Side-chain swaps in a nanobody against a Spirulina TIGR03792 family protein

The target is a TIGR03792 family protein from Spirulina: MINEWLRFRVNPELREKFIQLDQEIWDGAIATAPGYLGKEVWLGESPDEVVVIVHWESYPLWKSVPQDLVDATEAEFSAQMGAENYQLLEGRGYSIRKLPHN

The starting nanobody, numbered sequentially like the target, is: QVQLQESGGGLEQPGGSLRLSCATSGVTSSITDLGWYRQAPGKQRELVATFLSGGDTIYADFVEGRFTISRDNAKNTVYLQMNGLRPEDTAVYYCHADKITKPGGYGDEYWGQGTQVTVSS

Predicted starting complex, target first:
Amino acid sequence: MINEWLRFRVNPELREKFIQLDQEIWDGAIATAPGYLGKEVWLGESPDEVVVIVHWESYPLWKSVPQDLVDATEAEFSAQMGAENYQLLEGRGYSIRKLPHN
Amino acid sequence: QVQLQESGGGLEQPGGSLRLSCATSGVTSSITDLGWYRQAPGKQRELVATFLSGGDTIYADFVEGRFTISRDNAKNTVYLQMNGLRPEDTAVYYCHADKITKPGGYGDEYWGQGTQVTVSS
């Protein structure tokens, strides 16, 4: 199992909008994709930081999401959020060695 | 800018070995998956092996322990050691980098020009 880990800086006045649009637009696009297992959104003490974690069954299934879907979804998200109001600082893929309780 | 240059392909007999090299520049390992894909004639490109940006390694099932990916960060080079070669391993092998810039799928992909591996029947 694979985690897709994404760390964003956001305009702090729009952090809740970022989270709402992520759910409406990104979850709307990928929640039915083969191998999608769920998503977490983490908040820290800094009001301008959001971490998004997508859980995938496997690397091939994560990468099988059609590129045109990804590009269209990002374009819609950016149009509604405003490109100046968020920035991806870091993205990583991690293998999961041990799962939490079922 | 990411640049990738493969070398080390060639003709081998079944059971033989080859070592592929990929010289890299502009790769930021903390946000980039880096590895190898292959494409046989009439087939789609398929994963062979990759380093995840998080540090772990993924191999395709067909590798069956015959291939090993490695890297030398001092030389900015990624290697694919191919042992136990079979005729079905005949393909163009591509060095591939993917910057993780979007949820799901591939982010920003970069490809080398490819190196031909041919295993005689």
């Amino acid at each position: 199992m694979i985690n897709e880990w994404l760390r964003f800086r956001v305009n702090p006045e729009l952090r809740e909008k970022f989270i709402q649009l992520d759910q409406e637009i990104w979850d709307g696009a990928i929640a039915t994709a083969p191998g999608y297992l769920g998503k977490e959104v983490w908040l820290g003490e800094s009001p301008d930081e959001v971490v998004v974690i997508v859980h995938w069954e496997s690397y091939p299934l994560w990468k099988s999401v059609p590129q045109d879907l990804v590009d269209a979804t990002e374009a819609e998200f950016s149009a509604q959020m405003g490109a100046e109001n968020y920035q991806l600082l870091e993205g990583r893929g991690y293998s999961i060695r041990k799962l939490p309780h079922n | 800018q990411v640049q990738l240059q493969e070398s080390g392909g060639g003709l081998e007999q079944p059971g033989g070995s080859l070592r592929l090299s990929c010289a890299t520049s502009g790769v930021t390992s903390s946000i980039t998956d880096l590895g190898w894909y292959r494409q046989a004639p009439g087939k789609q490109r398929e994963l062979v092996a990759t380093f995840l940006s998080g540090g772990d390694t993924i191999y395709a099932d067909f590798v069956e322990g015959r291939f090993t990916i490695s890297r030398d960060n001092a030389k900015n080079t990624v290697y694919l050691q191919m042992n136990g070669l079979r005729p079905e391993d005949t393909a163009v092998y591509y060095c591939h980098a993917d910057k993780i810039t979007k949820p799901g799928g591939y982010g920003d992909e970069y490809w080398g020009q490819g190196t031909q591996v041919t295993v005689s029947s």

All structures and binding effects described here are computed, not measured.

How does the starting nanobody, the first parent sequence, respond to I100Q and Y106K in CDR3?

Result: Predicted binding is improved, and both swaps are kept. Q100 trades isoleucine's contacts with target W62, G91 and R92 for a hydrogen bond to E4 and contact with L6. K106 retains target K63 and Q67 and adds V65. The nanobody also repositions, bringing its S29 against target L89 to G91, so neither swap can take sole credit.

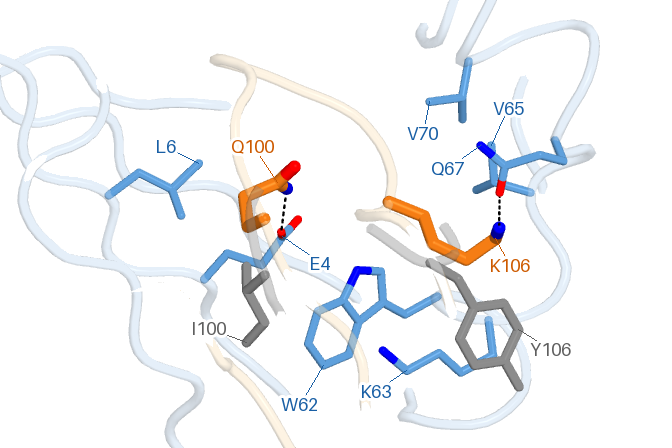
I100Q and Y106K near target E4, L6, K63 and Q67, with old side chains gray, new ones orange and target residues blue. The close-ups each come from a single predicted structure, whose polar contacts are dashed; a bond that most other predictions lack is treated as absent in the text.

What follows from G54M in CDR2 with P103I in CDR3?

Result: This candidate is expected to be a weaker binder. M54 touches target Y94 but loses glycine's backbone hydrogen bond to G93. I103 keeps target W26 and gains L6, while giving up F8, F18 and F77. Either loss could matter.

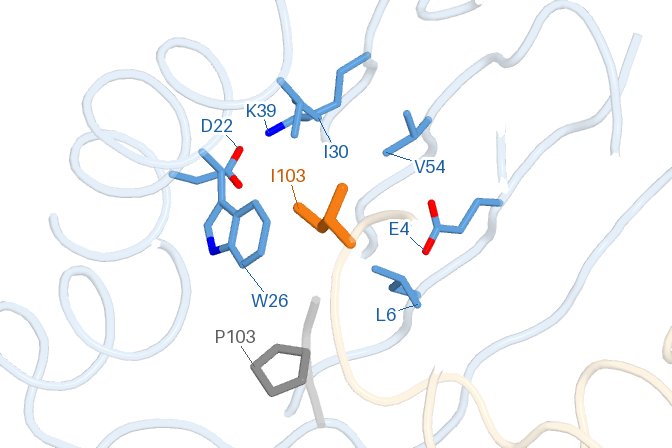
P103I near target L6, W26 and I30, with the old binder laid onto the new pose.

What does G105S do in CDR3?

Result: The swap is predicted to be beneficial and joins the parent sequence. Glycine only grazes the target, whereas serine rests against its W26, suggesting room for a small side chain. The binder's Q100 also gains contact with target L88.

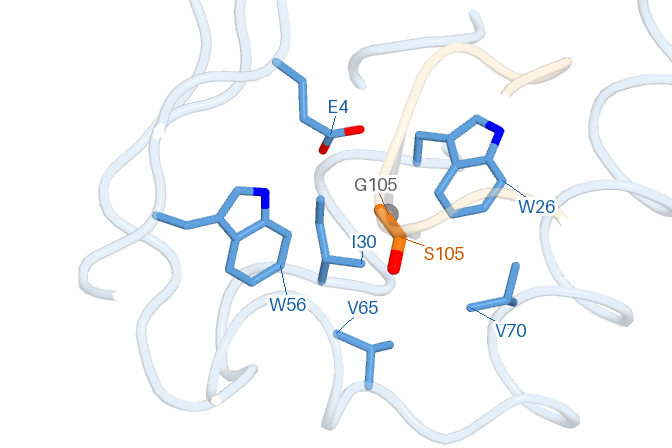
G105S among target E4, W26, W56 and V65.

How does S53L fare in CDR2?

Result: The modelled interface deteriorates. Serine hydrogen-bonds to the backbone of target G93. Leucine has no hydroxyl to do this and makes little contact in return, which probably explains the decline.

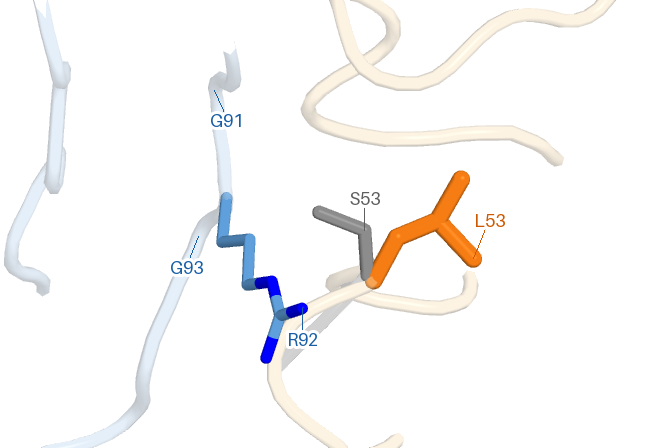
S53L beside target G91, R92 and G93.

What happens when two glycines are replaced, through G54Y and G104M?

Result: Predicted binding is sharply reduced. M104 reaches the target's hydrophobic W26, I30, V54 and W56, and its backbone bonds to E4. Y54 lies against target R92 and Y94 but forfeits the G93 backbone bond. The pose shifts and the binder's S29 loses its hydrogen bonds, so the added bulk may cost contacts elsewhere.

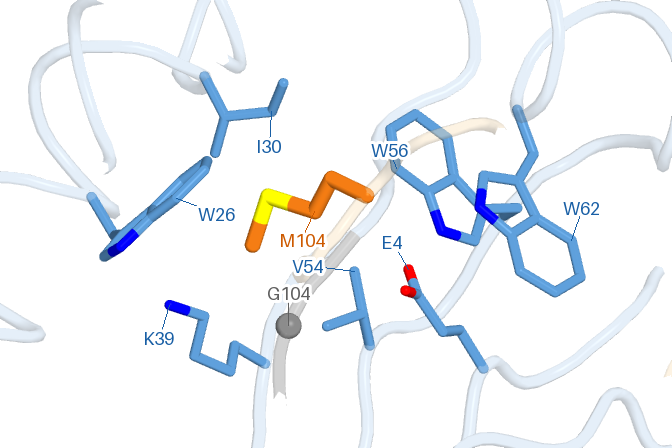
G104M near target W26, I30, V54 and W56, with the old binder laid onto the new pose.

What comes of S29N in CDR1 with D98Y and T101V in CDR3?

Result: The combination is predicted to be strongly deleterious. N29 lets go of target L89 to G91, and uncharged Y98 cannot keep aspartate's salt bridge to target K63. Binder position 101 is marginal before and after. With the pose also moving, the blame cannot be divided.

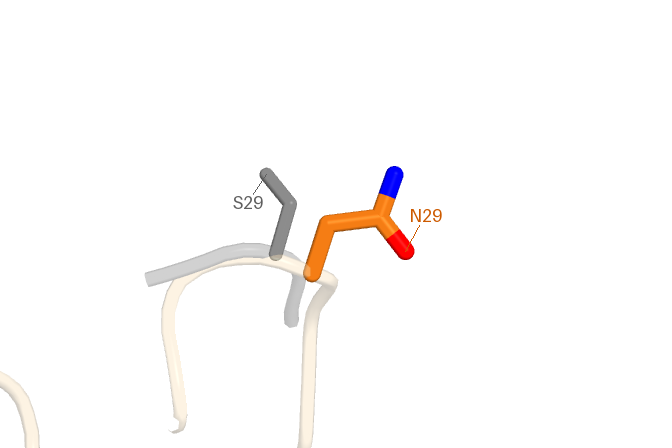
S29N, with the old binder laid onto the new pose and no target residue close enough to draw.

What is the effect of T32R in CDR1?

Result: A much weaker binder is expected. Arginine gains a salt bridge to target E4 but brings its positive charge close to K63, and threonine's backbone bond to target G93 disappears. Repulsion and lost backbone pairing plausibly outweigh the gain.

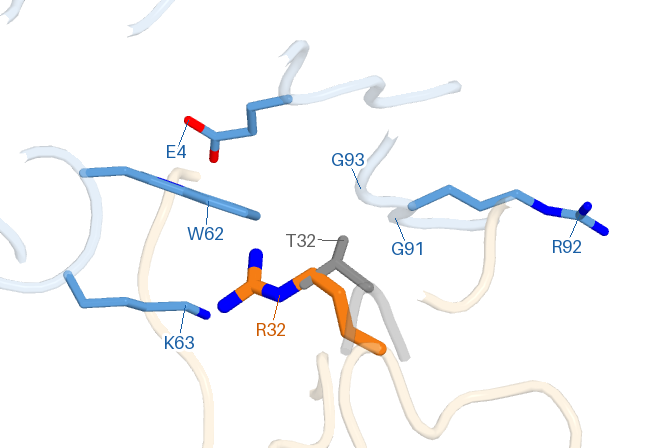
T32R among target E4, W62, K63 and G93.

How does I58S in CDR2 combine with G104M?

Result: The modelled interface deteriorates markedly. Small, polar S58 gives up most of isoleucine's contact with target I2 and Y59. M104 again reaches target W26, I30 and V54, and again the pose shifts. Methionine is never tested alone, so its share is uncertain.

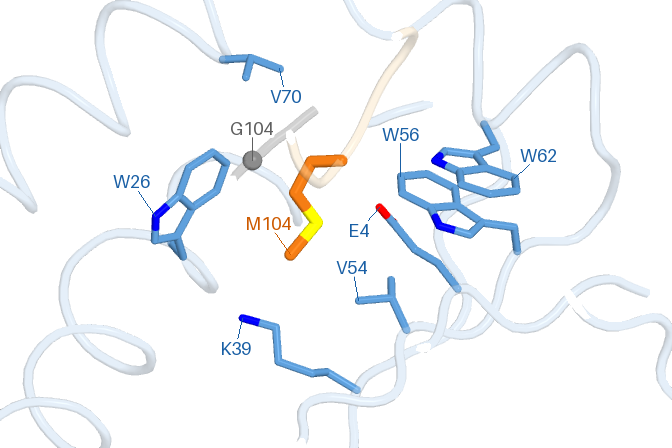
G104M near target E4, W26 and V54, with the old binder laid onto the new pose.

What do K99R, T101N and G104Y do together in CDR3?

Result: This candidate is expected to be a stronger binder and becomes the parent sequence. Where glycine made little contact, Y104 nestles against target W26, I30 and V54, hydrogen-bonds to K39, and bonds to E4 through its backbone. R99 and N101 hardly engage the target. Tyrosine is thus the likeliest contributor, though it is not isolated and the pose shifts.

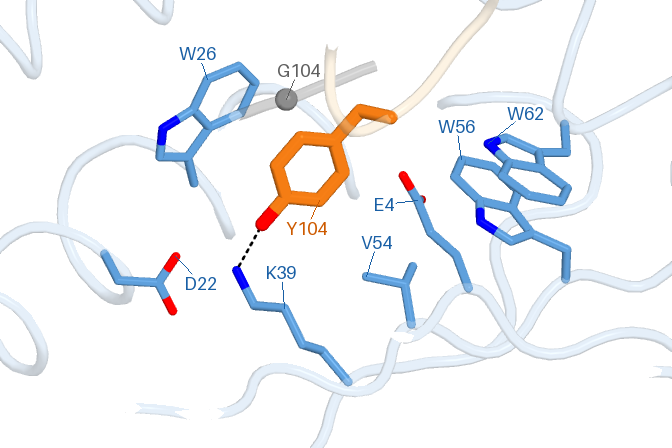
G104Y near target E4, W26, K39 and V54, with the old binder laid onto the new pose.

How does the pair G54N and Y104F perform?

Result: Predicted binding is reduced. F104 keeps the hydrophobic contacts but, lacking a hydroxyl, loses the bond to target K39. N54 drops the backbone bond to target G93, and nearby binder L52 loses contacts too. Both swaps may contribute.

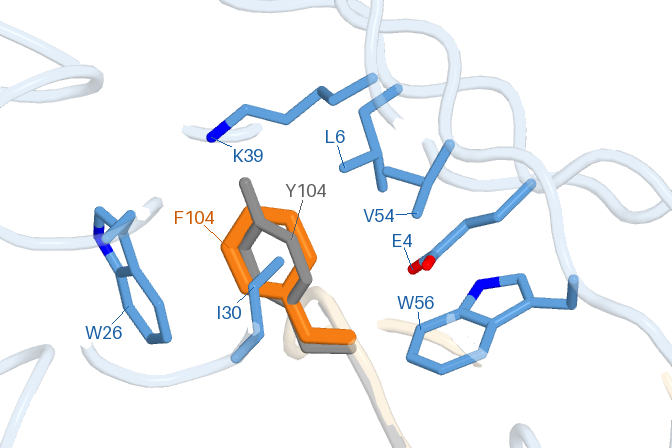
Y104F among target W26, I30, K39 and V54.

What about G54R, I58N and S105L together?

Result: The set is predicted to be strongly deleterious, with no reliable placement on the target, so new contacts cannot be read. In the parent sequence, binder G54 bonds to target G93, I58 touches Y59, and S105 now hydrogen-bonds to K63, V65 and Q67. Leucine could not reproduce serine's side-chain bonds.

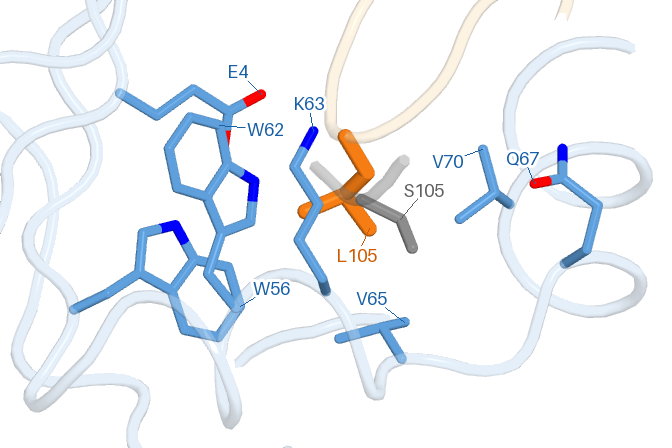
S105L with target K63, V65 and Q67.

What does Y104R do by itself?

Result: Predicted binding falls steeply. Arginine still touches target W26, I30 and V54 and adds a salt bridge to D22. However, it places a positive charge beside target K39, tyrosine's hydrogen-bond partner. This largely hydrophobic site with a lysine nearby seems to suit a neutral ring better.

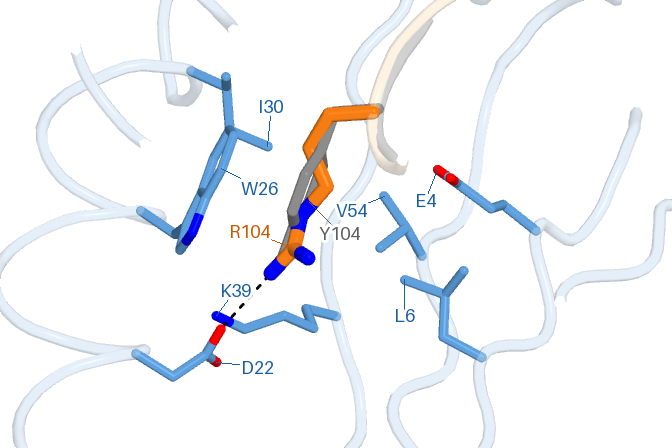
Y104R among target D22, W26, K39 and V54.

What changes with D98E in CDR3?

Result: The swap is predicted to be neutral and is not kept. Glutamate preserves the salt bridge to target K63, suggesting that either acid's length is tolerated.

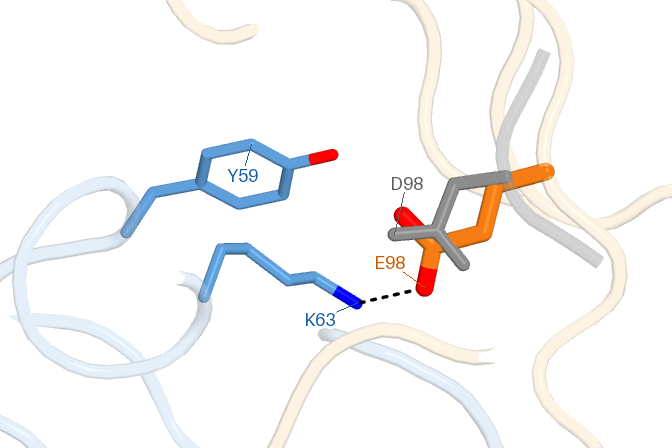
D98E beside target Y59 and K63.

How do I58M and D98Q fare?

Result: A weaker binder is expected. M58 maintains contact with target Y59, while Q98 replaces the salt bridge to K63 with a hydrogen bond. Since glutamate is tolerated, the missing charge is a plausible cause, though methionine may contribute.

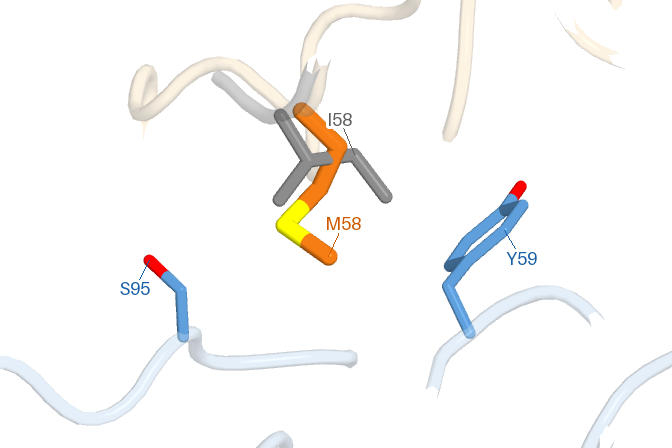
I58M near target Y59 and S95.

What follows from P103I with Y104Q?

Result: The modelled interface deteriorates greatly. I103 leaves proline's partners, target L6 and L88, for F8, W26, E74 and Y86. Q104 hydrogen-bonds to target D22 and K39 but loses I30 and V54. Polar bonds may be a poor substitute for the ring, and removing proline may loosen the loop.

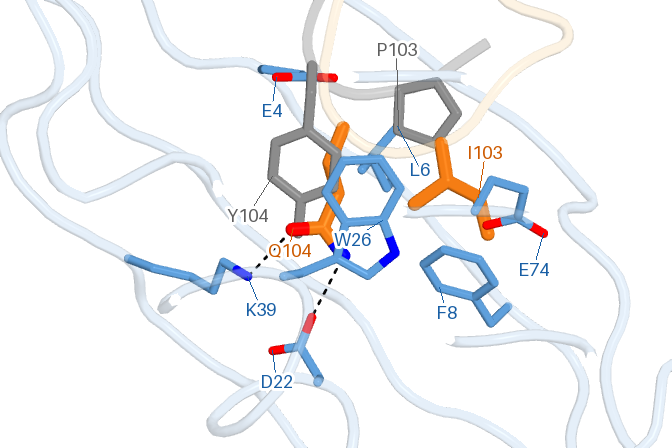
Y104Q and P103I near target L6, F8, D22, W26 and K39.

What is the effect of T28S in CDR1?

Result: Predicted binding is essentially unchanged, and the parent sequence stays. Neither side chain holds a lasting contact with the target.

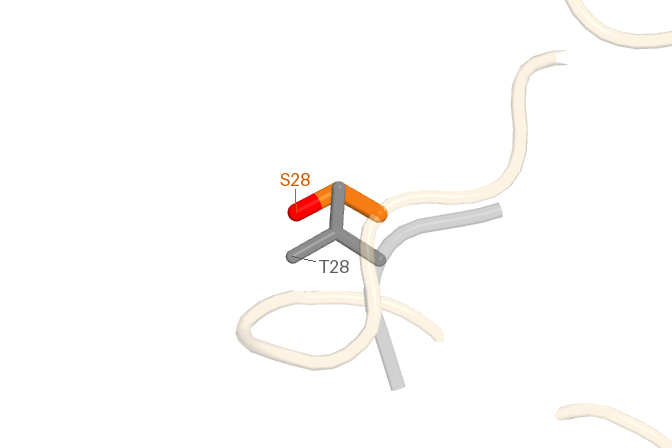
T28S, with no target residue close enough to draw.

How does K102F in CDR3 perform?

Result: The swap is predicted to be deleterious. Both residues only brush target E4 and L88, and binder L52 loses touch with target I2. These small differences do not clearly explain the outcome.

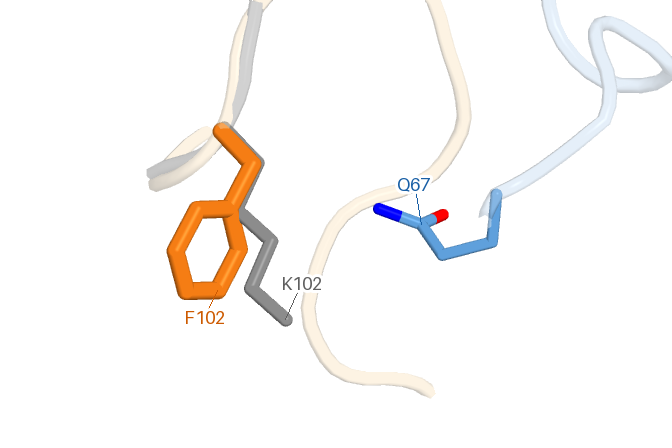
K102F near target Q67.

What happens with D33V in CDR1 and Y104W?

Result: This candidate is expected to be a far weaker binder. Valine removes aspartate's hydrogen bond to target Y59 and its salt bridge to K63. W104 retains tyrosine's hydrophobic partners but not the bond to target K39. The lost polar contacts probably matter, though their shares are unknown.

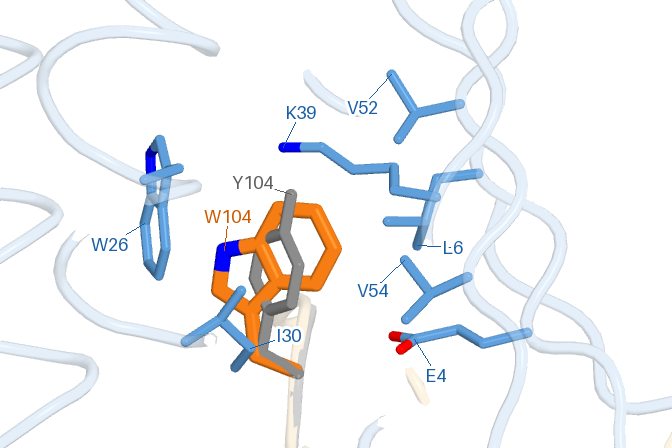
Y104W among target L6, W26, I30, K39 and V54.

What do G54I, Y104Q and K106L do together?

Result: Predicted binding is greatly reduced. I54 exchanges the backbone bond to target G93 for contact with Y94. Q104 bonds to target D22 and K39 but loses I30, and L106 keeps target K63 while losing its backbone bond to Q67. No single cause can be picked out.

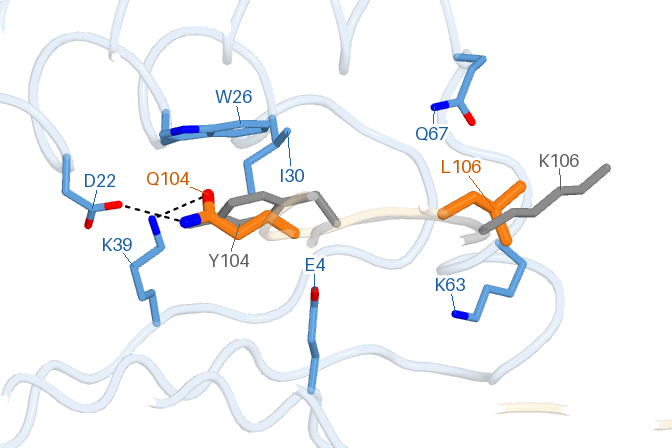
Y104Q and K106L near target D22, W26, K39, K63 and Q67.

The best design carries K99R, I100Q, T101N, G104Y, G105S and Y106K, all in CDR3. Its interface is confidently modelled, and it is predicted to bind far better than the starting nanobody.

Its sequence is: QVQLQESGGGLEQPGGSLRLSCATSGVTSSITDLGWYRQAPGKQRELVATFLSGGDTIYADFVEGRFTISRDNAKNTVYLQMNGLRPEDTAVYYCHADRQNKPYSKGDEYWGQGTQVTVSS

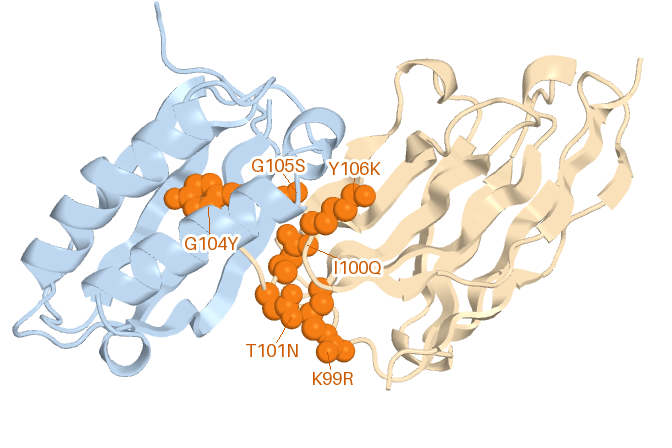
The final complex, with the target pale blue, the binder pale orange and side chains that differ from the start as orange spheres.

The predictions favor tyrosine at binder position 104, with a ring for target W26, I30 and V54 and a hydroxyl for K39. They favor a small hydrogen-bonding serine at binder 105, near target K63 to Q67, and acids at binder 33 and 98 facing K63. The best design also has glutamine at 100, proline at 103 and lysine at 106, although their separate contributions are untested.

In CDR2, the predictions favor S53 and G54 bonding to the backbone of target G93, with hydrophobic L52 and I58 against target Y59. Every replacement of binder G54 loses ground, though always alongside other swaps. The changes to avoid are arginine at binder 32 or 104, where it approaches a target lysine, phenylalanine at 102, and swaps that give up the polar contacts with target G93 or K63.